Researcher: Which surface of GroES, the co-chaperonin from Bacilli, does this antibody Fv cover?

Target: MIKPLGDRVVLQVKESAEQSVGGILLAANAKEKSTVATVVAVSTQSVGDLAAPSQLKVGDEVIFDKFSGSEVTIDGEDYLIVHEKDVIGVF

Starting design: VH: QVQLVQSGAEVKKPGSSVKVSCKASGGTFSNYPISWVRQAPGQGLEWMGGIILIEGTANYAQKFQGRVTITADESTSTAYMELSSLRSEDTAVYYCARGVEEDDDVQPTFGRGMEIWGQGTTVTVSS VL: QSALTQPASVSASPGQSITISCTGTSSEIVVFLFVSWYQQHPGKAPKLLIFDVNKRPSGVSHRFSGSKSGNTASLTISGLQAEDEADYYCASLARGDRVVFGTGTKVTVL

Predicted complex (target, then binder):
């Protein structure tokens, strides 16, 4: 699986219908600037001044800024690699 | 080569507690997830929780939150699971298991698979 | 209730192939990133057959293979042998770095 480096985490974006996540109802058909994902890997290796994440754990559900990060597809699965700072909140 | 050896069978009364040990030998222990899984007679496997020593964290299935405490002693390579307020439905075989080898460059997780299993500890709760 | 559903039983004759399904709810998409499969003979501890959906640990026969599609993971046993008669469980990651086991499947070799 992808190994994030520095301050990065790997996310798997939830394909959402109209659903409640952490008790919050999310609109499925809205044009949104943020989206919901699950943390699937967390770096433990700082790189330069990019300190390893301290606030996120594998399995966390998060809201992130969808204009950040790098998209990648591996073995037919879509992932997003973001800096910890670009995660807006944790449910 | 790596073995997990668990403490022996226990017979307990309802309302009491049980503490099962799981000793690792023949390999490293502190950087692996250690899980506790139980199986009631004729039933499936049920994950109870686990501990990752290098992270200093224990995590529990919601069903057992507040009744189970998972700890470890790195100096003896031994993990412990204590279940309190025992009921007859807690009668089961209790297994410990060590997770698959993980890269030091990523945060360990309980979810990647349980590779090395202890022999199981039978706990019988009867009045 | 279990988030991972398996058929209660599957049977086939020696030499045939079988597939065991493990189906999650759509809200558990992370569940299928880290799917593992276990074999358990009566009175024995479980044995890991597959981790990370499709990877075999050292010493596990190539007759065992894993896959997934959508919300369903599958274990395939090819060239079925008498010793494959056992219970089989899937497991996967759930929210908060927790683990959920599937409901279990009894495989009978006819």
């Amino acid at each position: 699986m992808i190994k994030p480096l520095g301050d990065r985490v790997v996310l798997q974006v939830k394909e959402s219908a109209e659903q409640s996540v952490g008790g919050i109802l999310l609109a499925a058909n809205a044009k949104e600037k943020s989206t919901v994902a699950t943390v699937v890997a967390v770096s433990t290796q700082s790189v330069g001044d990019l300190a390893a994440p301290s606030q996120l754990k594998v399995g966390d559900e998060v809201i992130f800024d969808k204009f950040s990060g790098s998209e990648v597809t591996i073995d037919g699965e879509d992932y997003l690699i973001v800096h910890e700072k670009d995660v807006i909140g944790v449910f | 080569q790596v073995q997990l050896v668990q403490s022996g069978a226990e017979v307990k009364k309802p309302g009491s507690s049980v503490k099962v040990s799981c000793k690792a030998s023949g390999g490293t222990f502190s950087n692996y997830p250690i899980s506790w899984v139980r199986q009631a007679p004729g039933q499936g496997l049920e994950w109870m929780g686990g501990i990752i020593l290098i992270e200093g964290t224990a995590n529990y299935a919601q069903k057992f939150q507040g009744r189970v405490t998972i700890t470890a002693d790195e100096s003896t390579s031994t993990a412990y699971m204590e279940l309190s307020s025992l009921r007859s439905e807690d009668t089961a075989v209790y297994y410990c298991a060590r997770g698959v080898e993980e890269d030091d460059d990523v945060q360990p997780t309980f979810g990647r698979g349980m590779e090395i299993w202890g022999q199981g500890t039978t706990v019988t709760v009867s009045s | 209730q279990s988030a991972l559903t398996q058929p209660a039983s599957v049977s086939a004759s020696p030499g045939q192939s079988i597939t065991i399904s493990c189906t999650g709810t759509s809200s558990e998409i992370v569940v299928f990133l880290f799917v593992s499969w276990y074999q358990q003979h009566p009175g024995k501890a479980p044995k890991l057959l597959i981790f990370d959906v499709n990877k075999r640990p050292s010493g596990v026969s190539h007759r065992f293979s894993g896959s997934k599609s959508g919300n369903t993971a599958s274990l395939t046993i090819s060239g079925l042998q008498a010793e494959d008669e056992a219970d089989y469980y899937c497991a996967s990651l759930a929210r908060g770095d927790r683990v959920v086991f599937g409901t279990g499947t009894k495989v009978t070799v006819l």

Modeller: A patch of strands and loops. CDR-H3 lies along V42 to Q45, between K3 and K57, while the light chain covers T38, V40, E61, E77 and Y79. H: and L: mark the heavy and light chains, each numbered sequentially, and residues without a prefix are the target's. Every structure and binding effect here is computed, not measured.

Researcher: Does binding survive H:D104N with H:T109W intact?

Modeller: H:D104 has a backbone hydrogen bond with T44, and H:T109 rests on V58. Predicted binding is intact. The bond stays, but the pose shifts: tryptophan meets T44, and H:Q107 loses its hold on L56 through V58. New packing on P4, V58 and G59 may compensate. The parent, our best design so far, stays.

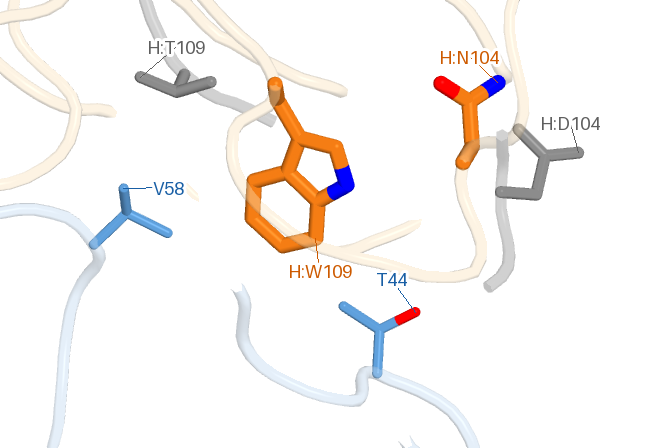
H:D104N and H:T109W near T44 and V58, with old side chains gray, new ones orange and target residues blue. Only one of the repeated predictions is pictured each time, with dashes for its possible hydrogen bonds; some don't hold up in repeat predictions, and the text doesn't count them.

Researcher: Does H:V106G with H:Q107V weaken or strengthen binding?

Modeller: H:V106 touches K3 and bonds to T44. H:Q107 pairs backbones with V42, packs against V42 and K57, and bonds to the L56 and V58 backbones. Predicted binding weakens, with no reliable pose. Shortening both side chains probably removes too much packing.

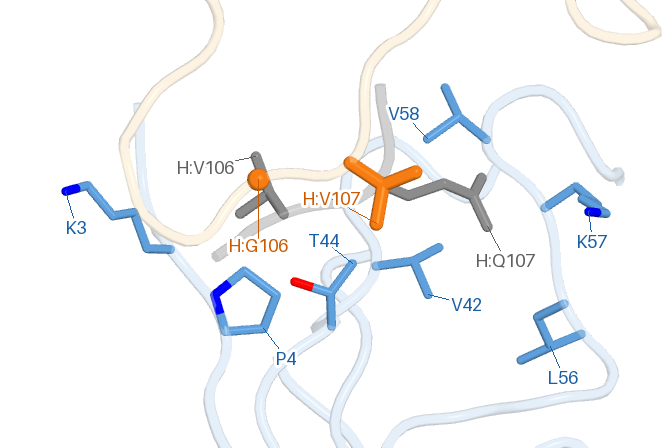
H:V106G and H:Q107V laid onto the parent's pose, near K3, V42, T44 and K57.

Researcher: Which way does binding move with L:R95Y and L:D97S?

Modeller: L:R95 forms a salt bridge with E61, while L:D97 grazes V58 and G59. Predicted binding moves downward, and the placement is uncertain. Losing the charge pair is a plausible cause, though neither swap is isolated.

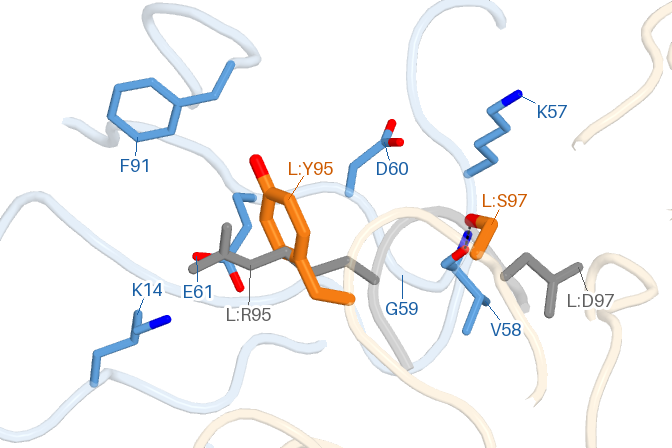
L:R95Y and L:D97S near V58, G59 and E61.

Researcher: Do H:D105Q and L:V30Y make the binder less effective?

Modeller: H:D105 holds T44 through backbone bonds and both packs against and bonds to Q45. L:V30 touches T38. The variant is predicted to be about equally effective, so the parent stays. The Q45 bond and T38 contact go, but the T44 bonds persist and L:F34 reaches V40, perhaps balancing the losses.

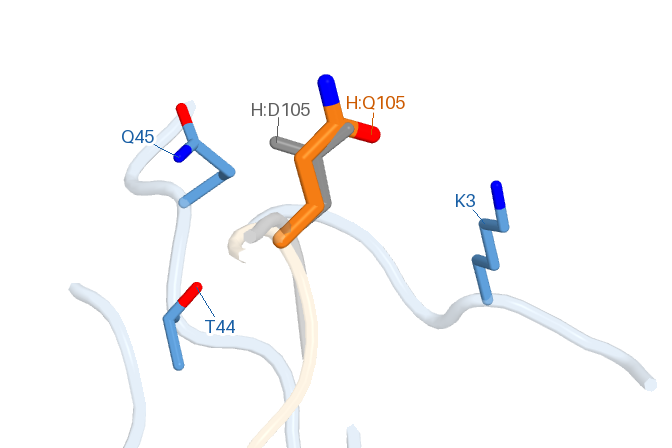
H:D105Q near K3, T44 and Q45.

Researcher: Is L:G96H likely to reinforce the interaction?

Modeller: The glycine only skims G59. The modelled interaction is left much as it is, and the swap isn't kept. Histidine brushes F91, apparently adding little, and L:L33 slips off Y79.

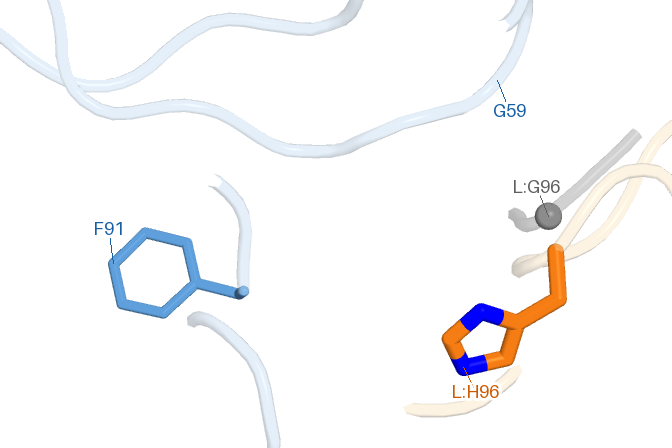
L:G96H near G59 and F91.

Researcher: How do H:V106E and H:Q107A affect recognition?

Modeller: These residues contact K3, V42, T44 and L56 through V58. Predicted recognition suffers, with no dependable pose. Either the added charge or alanine's short reach could be responsible.

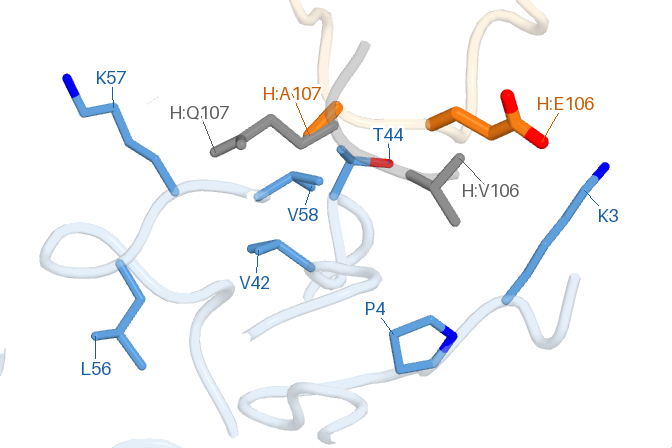
H:V106E and H:Q107A near K3, V42, T44 and K57.

Researcher: Does binding hold up under H:D104E with L:L33H?

Modeller: H:D104 bonds to T44, and L:L33 sits against V40 and Y79. Yes, predicted binding improves, making this the parent. Glutamate keeps the T44 bond, while histidine preserves the packing and adds a hydrogen bond to Y79. That addition may explain the gain, but the swaps come together.

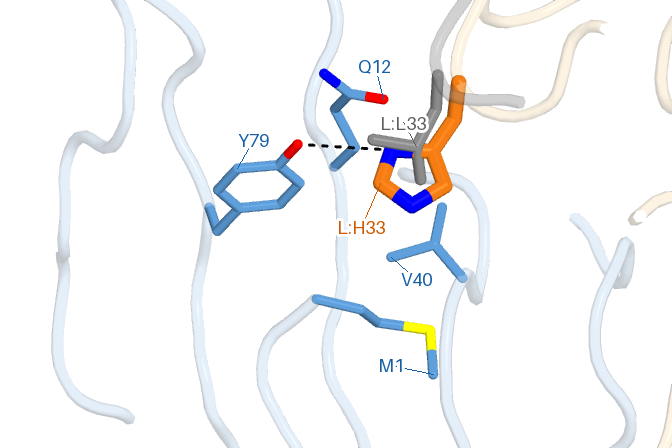
L:L33H near M1, V40 and Y79.

Researcher: Does H:D105G weaken or strengthen binding?

Modeller: The aspartate packs against Q45 and has backbone bonds with T44. Predicted binding strengthens, and the swap is kept. Glycine retains those bonds but leaves Q45, while H:D103 loses its K3 salt bridge and H:E104 its T44 bond. The contacts don't explain the gain; glycine may let the loop bend more comfortably.

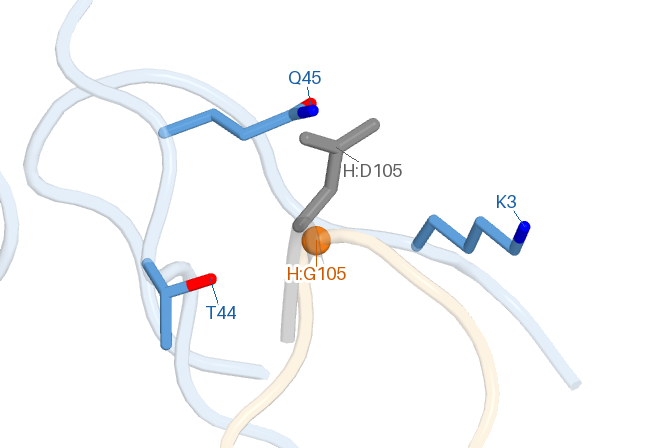
H:D105G near K3, T44 and Q45.

Researcher: In which direction does L:H33N take binding?

Modeller: The histidine lies against M1, V40 and Y79, hydrogen-bonding to the tyrosine. Predicted binding falls sharply, leaving no trustworthy pose. Asparagine can also hydrogen-bond, but probably lacks the packing surface of histidine or leucine.

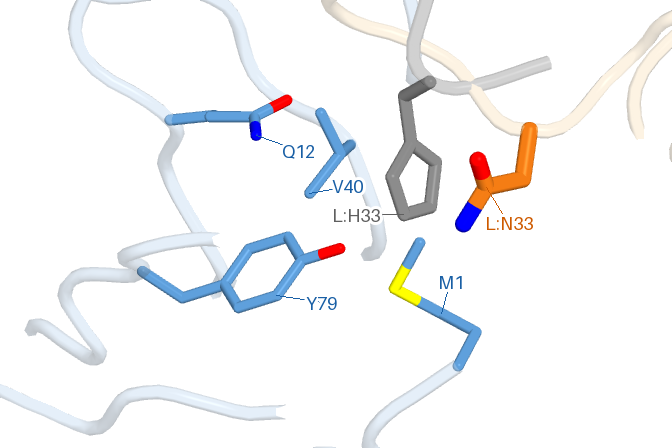
L:H33N near M1, V40 and Y79.

Researcher: Does H:V106E alone make the binder less effective?

Modeller: The valine rests on K3. The variant is predicted to be far less effective, without a settled pose. A nearby lysine doesn't guarantee a salt bridge: this position seems to need nonpolar contact, and burying a carboxylate is costly.

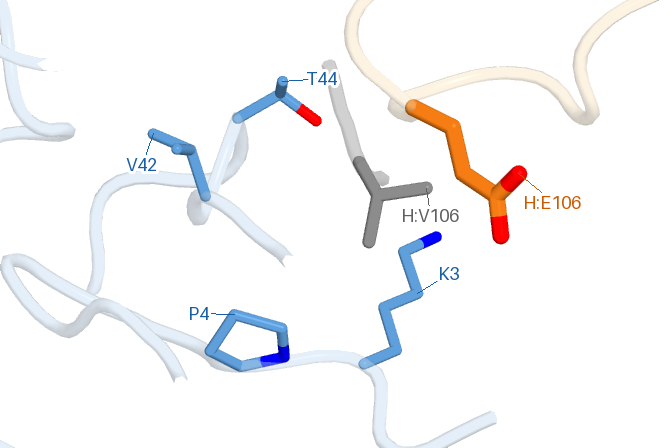
H:V106E near K3, P4, V42 and T44.

Researcher: Are H:V106L and H:Q107L likely to reinforce the interaction?

Modeller: H:V106 touches K3, and H:Q107 engages V42 and L56 through V58. Yes, the prediction improves, and both carry forward. H:L106 reaches P4 as well as K3. H:L107 keeps the V42 backbone pairing and packs against V42, T44 and K57. Broader hydrophobic contact seems to outweigh glutamine's lost hydrogen bonds.

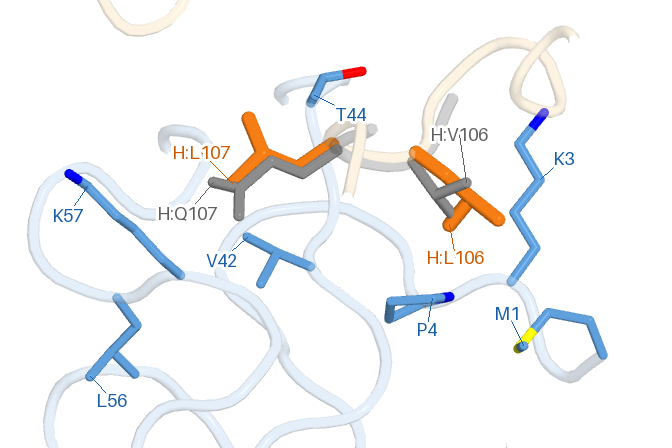
H:V106L and H:Q107L near K3, P4, V42, T44 and K57.

Researcher: What does H:E55Y, in CDR-H2, do to recognition?

Modeller: The glutamate, initially salt-bridged to K57, now only brushes it. Predicted recognition suffers. Tyrosine packs against K57, but L:H33 loses its Y79 bond. That loss, or removing a negative charge near the lysine, may outweigh the packing.

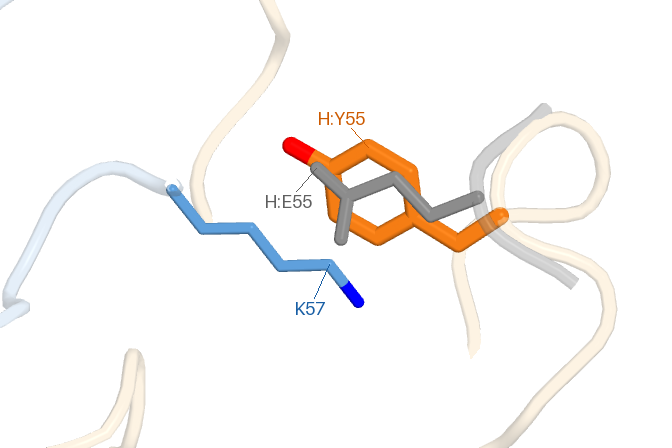
H:E55Y beside K57.

Researcher: Does binding survive L:L93M intact?

Modeller: The leucine makes glancing contact with V58. No, predicted binding weakens greatly. Methionine packs against V58, while L:V31 comes off T38. It may nudge the light chain out of place, though these contacts hardly explain so large a drop.

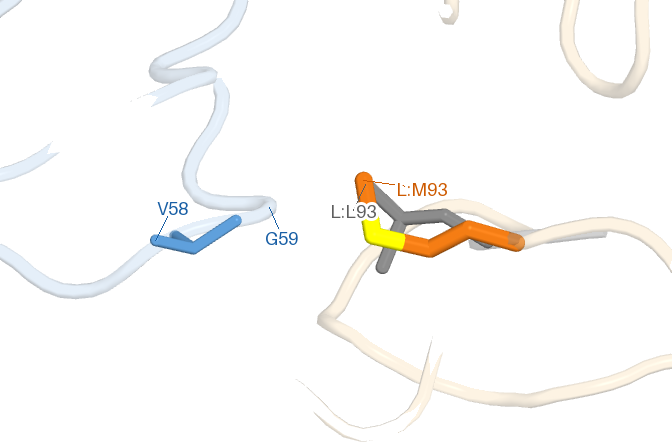
L:L93M near V58 and G59.

Researcher: Do H:E104Q and L:G96N weaken or strengthen binding?

Modeller: In this parent, H:E104 has a backbone bond with K3, and L:G96 pairs backbones with G59. Predicted binding weakens. Glutamine keeps the K3 bond, but asparagine merely grazes G59 and D60. The lost pairing, absent from the parent when histidine was tolerated there, may matter, as may the lost charge near K3.

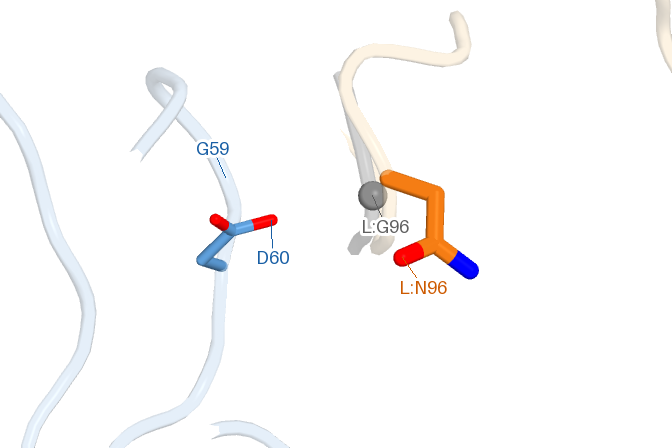
L:G96N near G59 and D60.

Researcher: Which way does H:L107S move binding?

Modeller: The leucine pairs backbones with V42 and packs against V42, T44 and K57. Downward, in the prediction. Serine keeps both V42 interactions but reaches neither T44 nor K57, suggesting that side-chain bulk matters here.

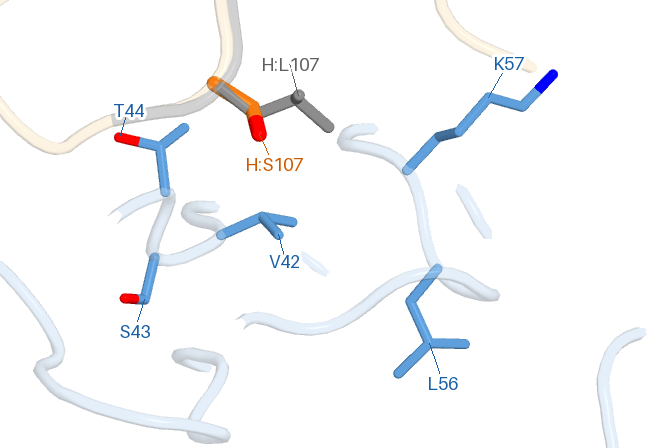
H:L107S near V42, T44 and K57.

Researcher: Do H:E102Y and H:G111A make the binder less effective?

Modeller: Neither original residue touches the target consistently. The variant is predicted to be more effective, and both swaps are kept. The new residues make no lasting contact either, but L:V30 gains packing on T38 and L:L93 on G59. The effect is presumably indirect, perhaps through the shape of CDR-H3.

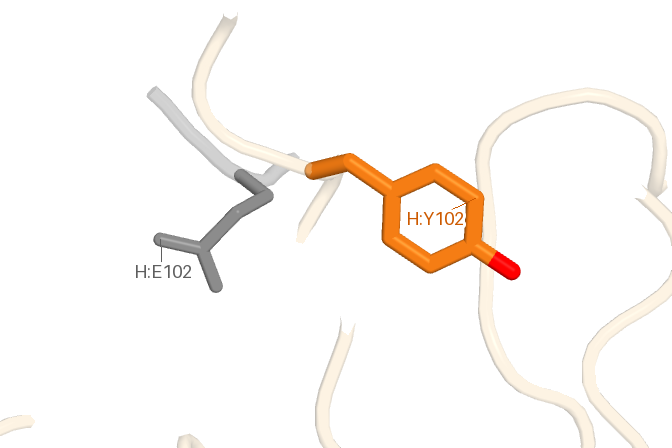
H:E102Y, with no target residue close enough to draw.

Researcher: Which design comes out best?

Modeller: That variant, carrying H:E102Y, H:D104E, H:D105G, H:V106L, H:Q107L, H:G111A and L:L33H. Its predicted binding is far better than the starting design's, with moderate confidence in the interface.

Final design: VH: QVQLVQSGAEVKKPGSSVKVSCKASGGTFSNYPISWVRQAPGQGLEWMGGIILIEGTANYAQKFQGRVTITADESTSTAYMELSSLRSEDTAVYYCARGVEYDEGLLPTFARGMEIWGQGTTVTVSS VL: QSALTQPASVSASPGQSITISCTGTSSEIVVFHFVSWYQQHPGKAPKLLIFDVNKRPSGVSHRFSGSKSGNTASLTISGLQAEDEADYYCASLARGDRVVFGTGTKVTVL

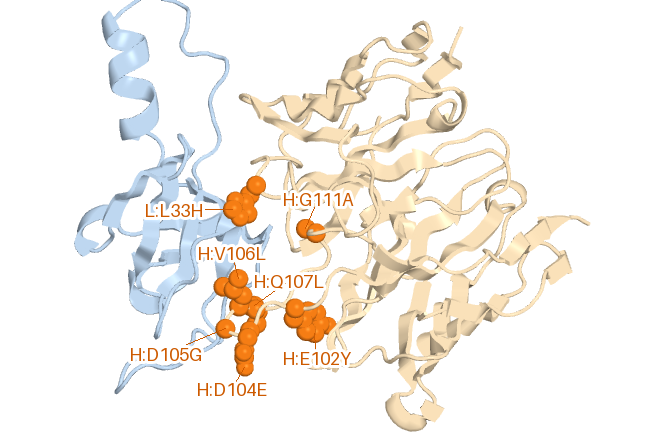
The whole final complex, with the target pale blue, the binder pale orange and changed side chains as orange spheres.

Researcher: So what does this target want from a binder?

Modeller: The predictions favor a CDR-H3 that bonds to the V42 and T44 backbones, with glycine at H:105 and leucine-sized hydrophobic side chains at H:106 and H:107 covering K3, P4, V42, T44 and K57. On the light chain, they favor histidine at L:33, packing on V40 and bonding to Y79. The best model also keeps salt bridges from L:R95 to E61 and L:K68 to E77, L:L93 against V58 and G59, and L:G96 pairing backbones with G59.

They disfavor glutamate at H:106, a small side chain at H:107, asparagine at L:33, methionine at L:93 and tyrosine at H:55. As those last two suggest, a new contact can come at the expense of a more useful one elsewhere.